# Shaping a minibinder for a flavin reductase like protein

The starting design is a 65-residue minibinder whose two helices lie across a strand-rich face of a flavin reductase like domain-containing protein from Candidatus Woesearchaeota.

Target sequence: MSVVLTCRGNLKVFGVDKEKDLAVVVDFHSFASRNPLQYAVFLKKFSSAVDIIRNSNCFAINFAYIKGLPEEFDEFEKTECEKLDCPRLKGSDSWLECEVKHELDLGDYVLFVGSVLFES

Starting design: QSSEEVSFENQAAYREIIKAIQRAIRELKKKEKNGVSPEETRELIEILQNILPSFEEMEREQEQQ

This is the structural model for those sequences.
């Protein structure tokens, strides 16, 4: 089952910092710990989300209908997270807000493990 | 496109992730012996060991139709 990761952060575009909201369909994810509550996501290493999350140190996980969604998209109906400066999908009532605790490069994937600071 | 072909692609992707997790655990255990960032290394090993079974279960479910 896939989920939608959303993130907000600065990217350098031709040497200029620009804040960007990005959504990514994530195929490989799991709860990583119950106590403390932590969530793991595997992102393709060249995804712009990797660079955004490295700069912002946070992300949201949206449990939403994914059929027909592109793998990555930057235009979507959005609202704000409860605790983090991070977008979430307006059409999802089920989400997690995560602050990065660990990052591990796994070759084709980068693993982010986040502490869950809010669960809906 | 057949449902069997889609199932093989999903199974192969889970297998690659499982192999990557197992390799990372082995490499982290070597780093633990060397004392480099021992608390973070131990936490990562535990996290990877925690998530590995759920990926193994998902791989098996892809084999069942």

From the binder's first helix, A13, Y14 and I17 gather around target F28, while I17 and I21 reach target F42. Along the second helix, E43 and L44 meet target H102, I47 meets V113, and I51 and F55 cover the patch around F42. Binder N50 and S54 hydrogen-bond to the target's A32 backbone and S30, respectively.

Every structure here is a prediction, and every verdict on binding is computed from those structures rather than measured. Each variant is built on the best design so far and compared with it, and its changes are kept only if it does better.

## 1. L28H/F55Y

What happens with L28H in the first helix and F55Y in the second?

Result: The pair is expected to hurt badly. Binder Y55 keeps target F28 and F42 but trades packing against H29 for a hydrogen bond to its backbone. The new histidine only grazes target L104. Elsewhere, binder E43 loses H102, and E16 nears the like-charged target D108. The new bond apparently cannot offset these shifts.

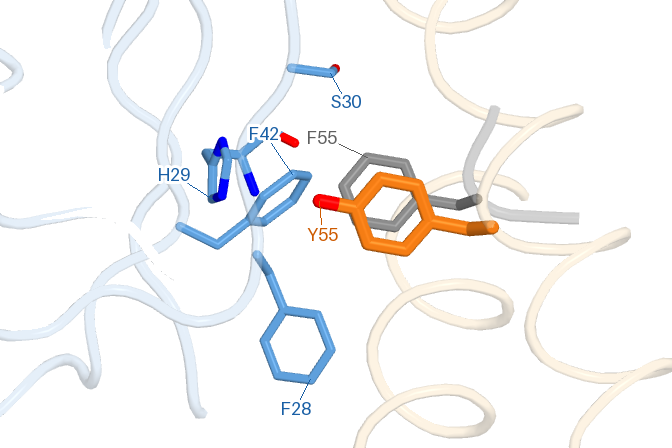
F55Y beside target F28, H29, S30 and F42, with the old side chain gray, the new one orange and target residues blue. In every panel, a dashed line is a polar contact in that particular model; the text goes by what most predictions agree on, which may be fewer bonds.

## 2. E43T/I47F

How does the second helix take E43T/I47F?

Result: A large loss of binding is expected, and the binder can no longer be placed reliably. Threonine shortens the side chain that reached target H102, while phenylalanine puts a rigid ring where isoleucine met V113. Lost reach or crowding could be responsible.

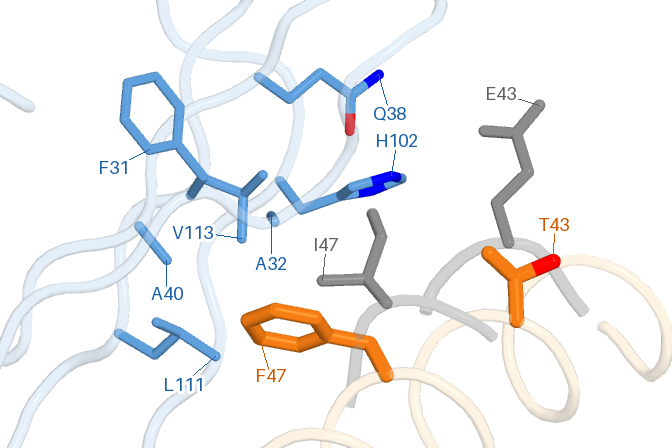
I47F and E43T near target A32, H102 and V113.

## 3. L44D/I51T

Can the second helix accept the more polar L44D/I51T?

Result: This is expected to hurt severely, leaving the docking uncertain. Binder L44 lay against target H102, and I51 against A32, A40 and F42. Both changes give up nonpolar surface, which probably matters where side chains are shielded from water.

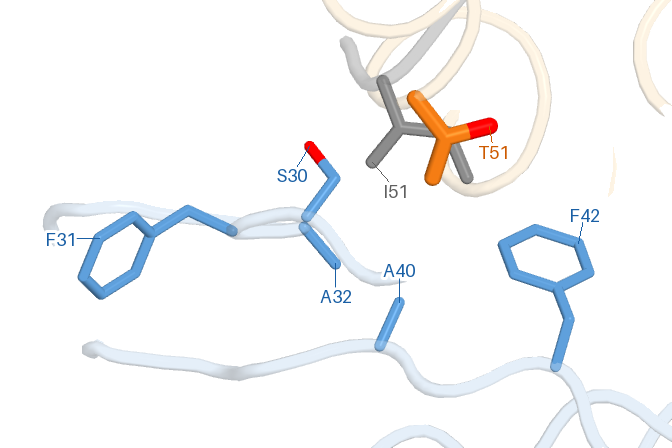
I51T near target A32, A40 and F42.

## 4. L48Y/F55I

What if L48Y adds a ring to the second helix while F55I removes one?

Result: Predicted binding falls sharply, and no dependable arrangement emerges. Isoleucine may be too small to span target F28, H29 and F42 as F55 did. Tyrosine may also be too bulky where L48 brushed target L104 and L111.

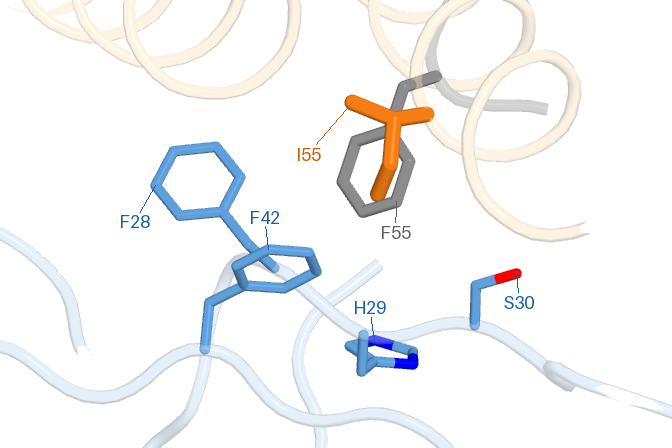
F55I beside target F28, H29 and F42.

## 5. E43K/I51E

How do the charge changes E43K/I51E fare?

Result: They are expected to hurt greatly, and the binder's position becomes doubtful. Lysine reverses the charge beside target H102. Glutamate brings a carboxylate to the nonpolar A32, A40 and F42 patch, where it would probably shed water without finding a partner.

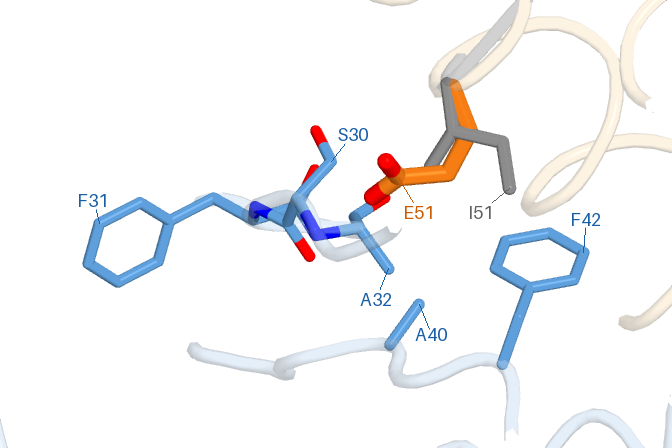
I51E near target A32, A40 and F42, with the variant laid onto the earlier design's pose.

## 6. A20V/I51E

And if I51E is paired with A20V in the first helix?

Result: Again the predicted damage is large, with no trustworthy complex. Binder A20 only skimmed target L106, and valine adds bulk there. The recurrence points toward the charge at position 51, though that change is never tested alone.

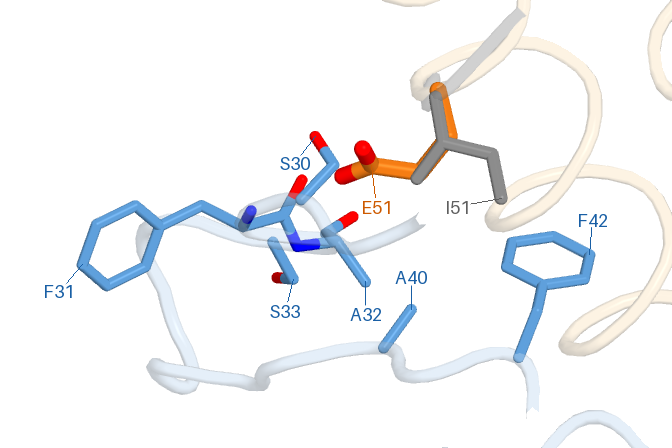
I51E beside target A32, A40 and F42, with the variant overlaid on the earlier design's pose.

## 7. I21Y/A24F

What do two aromatic rings, I21Y/A24F, do to the first helix?

Result: Expect them to hurt considerably, since the binder finds no clear seat. Binder I21 rested on target F42, and A24 lay at the edge of L104 and L106. The larger side chains may hold the helix away from this surface.

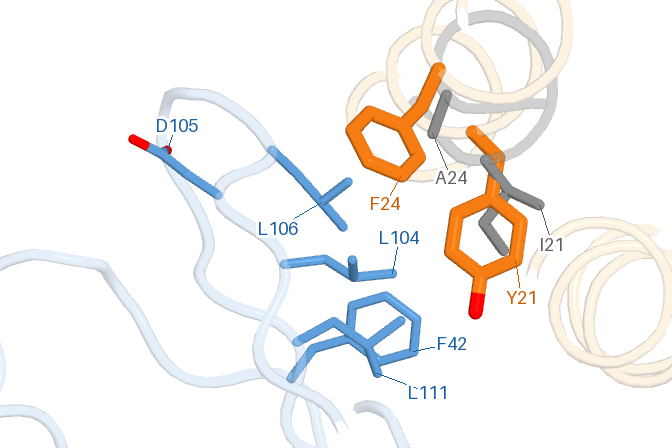
I21Y and A24F near target F42, L104 and L106.

## 8. N50I/F55Y

Does F55Y behave differently alongside N50I?

Result: This pairing is also expected to hurt, though less severely. Isoleucine cannot make N50's hydrogen bond to the target A32 backbone, and packing against A32 passes from binder I51 to I47. Y55 again bonds to the target H29 backbone and keeps F28, but loses F42. Both tyrosine variants give up some of phenylalanine's packing.

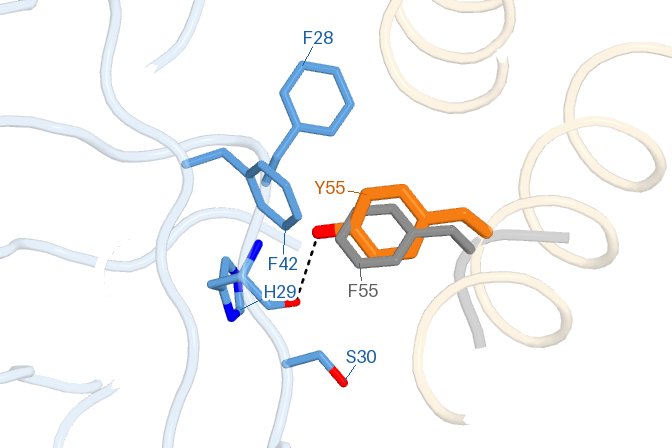
F55Y among target F28, H29, S30 and F42.

## 9. Y14F/R23M

What follows from Y14F/R23M, which makes the first helix less polar?

Result: The variant is expected to hurt a great deal. Binder F14 still lies against target F28, M23 loses arginine's faint touch on L106, and E43 slips off H102. These modest differences do not explain so large a drop.

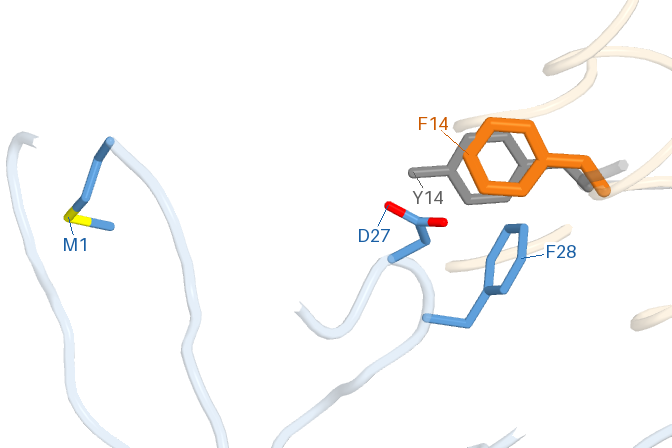
Y14F next to target D27 and F28.

## 10. A13L/I21L

How do two leucines, A13L/I21L, suit the first helix?

Result: Binding is predicted to suffer. Binder L13 keeps target F28 and L21 keeps F42, while E43 loses H102. Altered side-chain shape may nudge the whole binder, but the contacts give no firm cause.

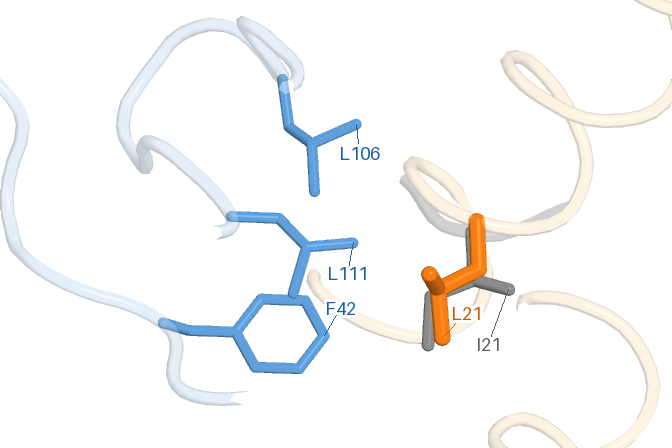
I21L near target F42, L106 and L111.

## 11. R23K/I47L

Do the conservative changes R23K/I47L matter?

Result: They are expected to hurt. Binder L47 adds target A32 to its contact with V113, A20 settles against L106, and L44 against L104. However, K23 loses its touch on L106, E43 leaves H102, and E16 approaches the negative target D108. Extra packing need not mean a better predicted fit.

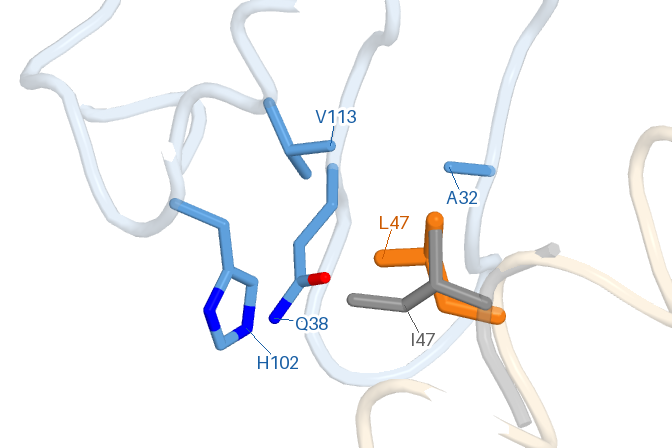
I47L near target A32, H102 and V113.

## 12. E40Q/L48E

What if E40Q/L48E moves a negative charge along the second helix?

Result: The move is expected to hurt heavily, and the binding mode is unresolved. Binder E40 had only a glancing contact with target H102, as L48 did with L104 and L111. A charge beside those leucines is a plausible culprit, even where contact was light.

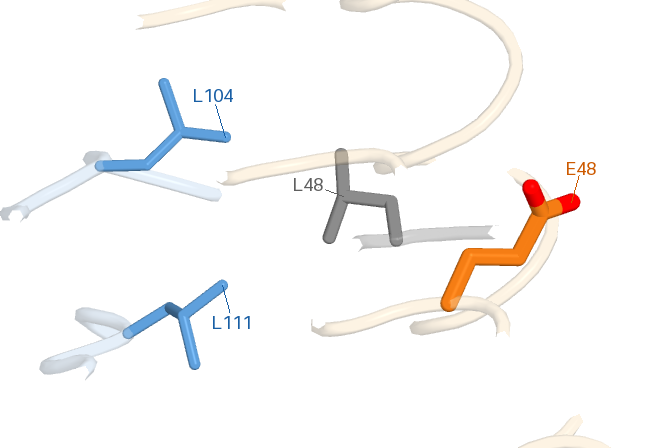
L48E beside target L104 and L111, with the variant placed on the earlier design's pose.

## 13. L44A/S54A

What does trimming the second helix with L44A/S54A do?

Result: Predicted binding is far weaker. Binder A44 meets target L104 instead of H102, and A54 lacks the hydroxyl that bonded to S30. Binder I47 now reaches H102 and F55 reaches S30, but this resettling apparently fails to make up the loss.

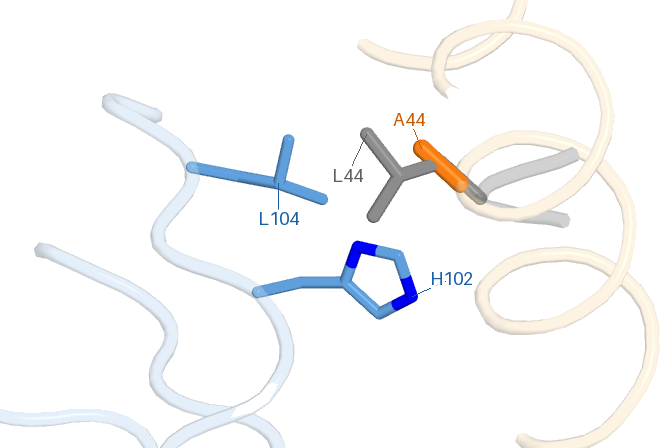
L44A beside target H102 and L104.

## 14. E43D/N50Y

How does the second helix respond to E43D/N50Y?

Result: The pair is expected to help, and it becomes the best design so far. Binder D43 stays against target H102, hydrogen-bonds to it and forms a salt bridge with K101. The shorter acid seems to position its charge better. Y50 gives up a backbone hydrogen bond but spreads its ring over target F31, A32 and S33. Either change, or both, could supply the gain.

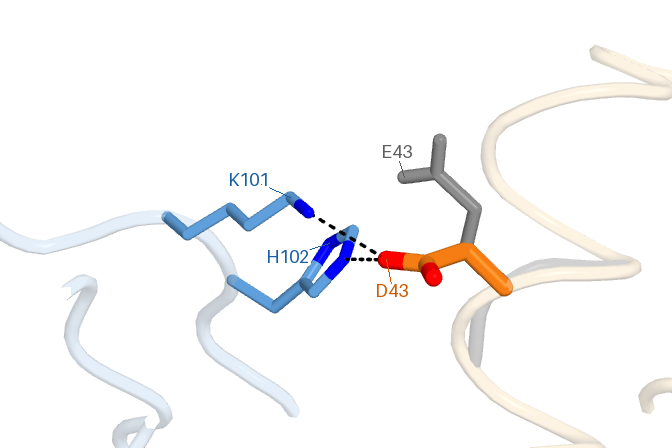
E43D beside target K101 and H102.

## 15. E16R/D43G

With D43 and Y50 in place, what does E16R/D43G do?

Result: It is expected to hurt. Binder R16 removes the like-charge pairing with target D108 but makes little contact with it. G43 loses every link to target K101 and H102, and glycine also tends to weaken helices. Those costs probably outweigh the charge relief and binder L48's new packing against L104.

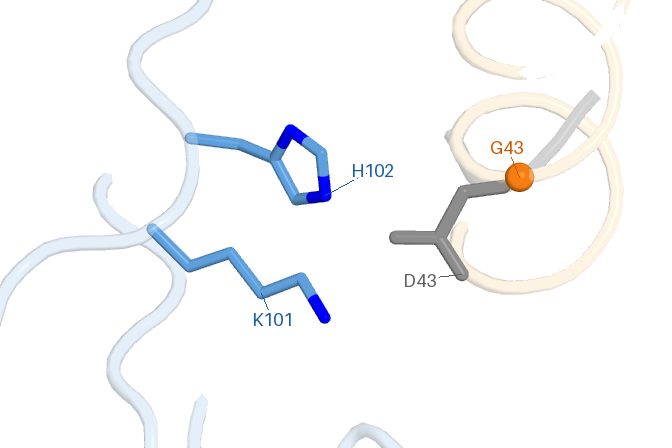
D43G beside target K101 and H102.

## 16. N10L/S54R

What comes of N10L in the first helix with S54R in the second?

Result: These changes are expected to help, and both join D43 and Y50 in the best design so far. Binder N10 had no lasting contact, whereas L10 rests on target F28. R54 replaces a serine that by now only brushed target S30, and it sits near the like-charged R34. Packing against S30 passes from binder I51 to F55. Leucine's cover of F28 is the easier explanation, but it is not isolated.

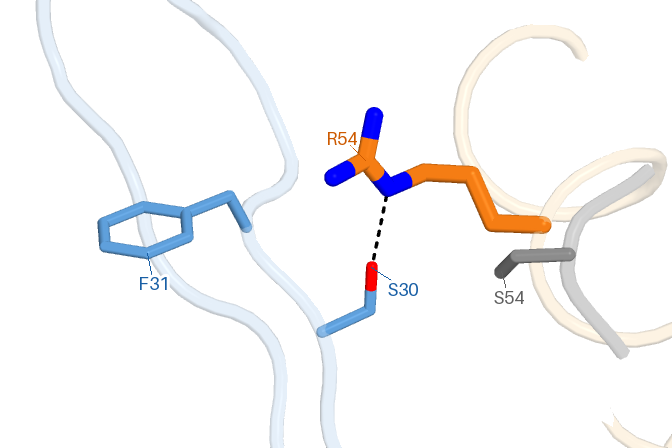
S54R near target S30 and F31.

## 17. V6Y/A13E

Does V6Y/A13E in the first helix shift the balance?

Result: It is expected to make little difference, and neither change is kept. Binder position 6 stays clear of the target. E13 keeps target F28 and gains a hydrogen bond to Y109, but approaches the negative D27, so the effects may cancel.

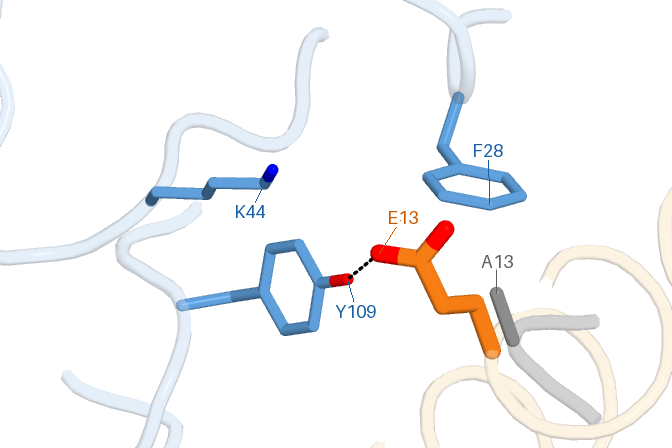
A13E near target F28, K44 and Y109.

## 18. Y14F/Q65M

What happens when Y14F returns with Q65M at the binder's tail?

Result: Predicted binding is about the same, so the changes are dropped. Binder F14 holds target F28 as tyrosine did, and position 65 remains out of contact. The hydroxyl looks dispensable here. That casts suspicion on R23M in variant 9, although the surrounding design differs.

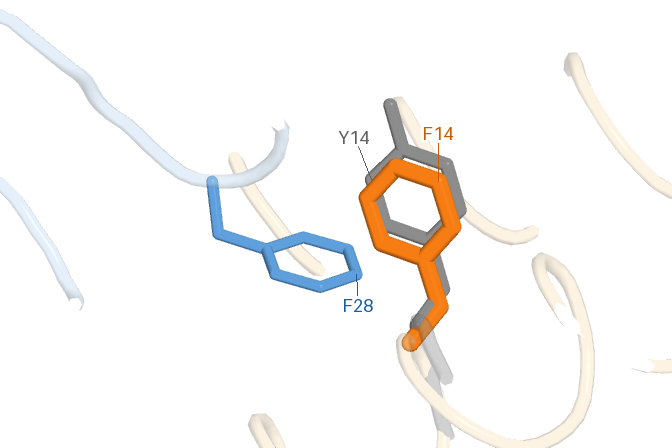
Y14F beside target F28.

## What this target wants from a binder

The best design overall is variant 16, carrying N10L/E43D/N50Y/S54R. Its modelled interface is confident, and it is predicted to bind far better than the start.

Final design: QSSEEVSFELQAAYREIIKAIQRAIRELKKKEKNGVSPEETRDLIEILQYILPRFEEMEREQEQQ

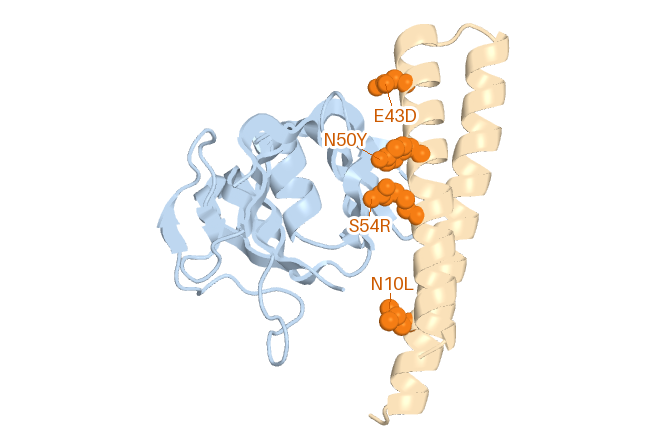
The whole final complex, with the target pale blue, the binder pale orange and side chains that differ from the start as orange spheres.

The predictions favor a closely fitted nonpolar center. Binder L10, A13, Y14, I17 and F55 surround target F28, while I17, I21, I51 and F55 cover F42. Position 14 accepts either tyrosine or phenylalanine, but the best designs keep phenylalanine at 55, isoleucine at 21, 47 and 51, and leucine at 44 and 48.

At the edges, they favor a short acid at binder position 43 for target K101 and H102, and an aromatic side chain at 50 over F31, A32 and S33. In the final model, Y50 also hydrogen-bonds to target R34. The like-charge pairs of binder E16 with target D108 and binder R54 with target R34 appear tolerable.

The predictions argue against polar or charged side chains at 44, 48 and 51, new rings at 21, 24, 47 and 48, shrinking 44 or 55, and replacing R23. Since every variant carries two changes, these preferences for individual positions remain inferences.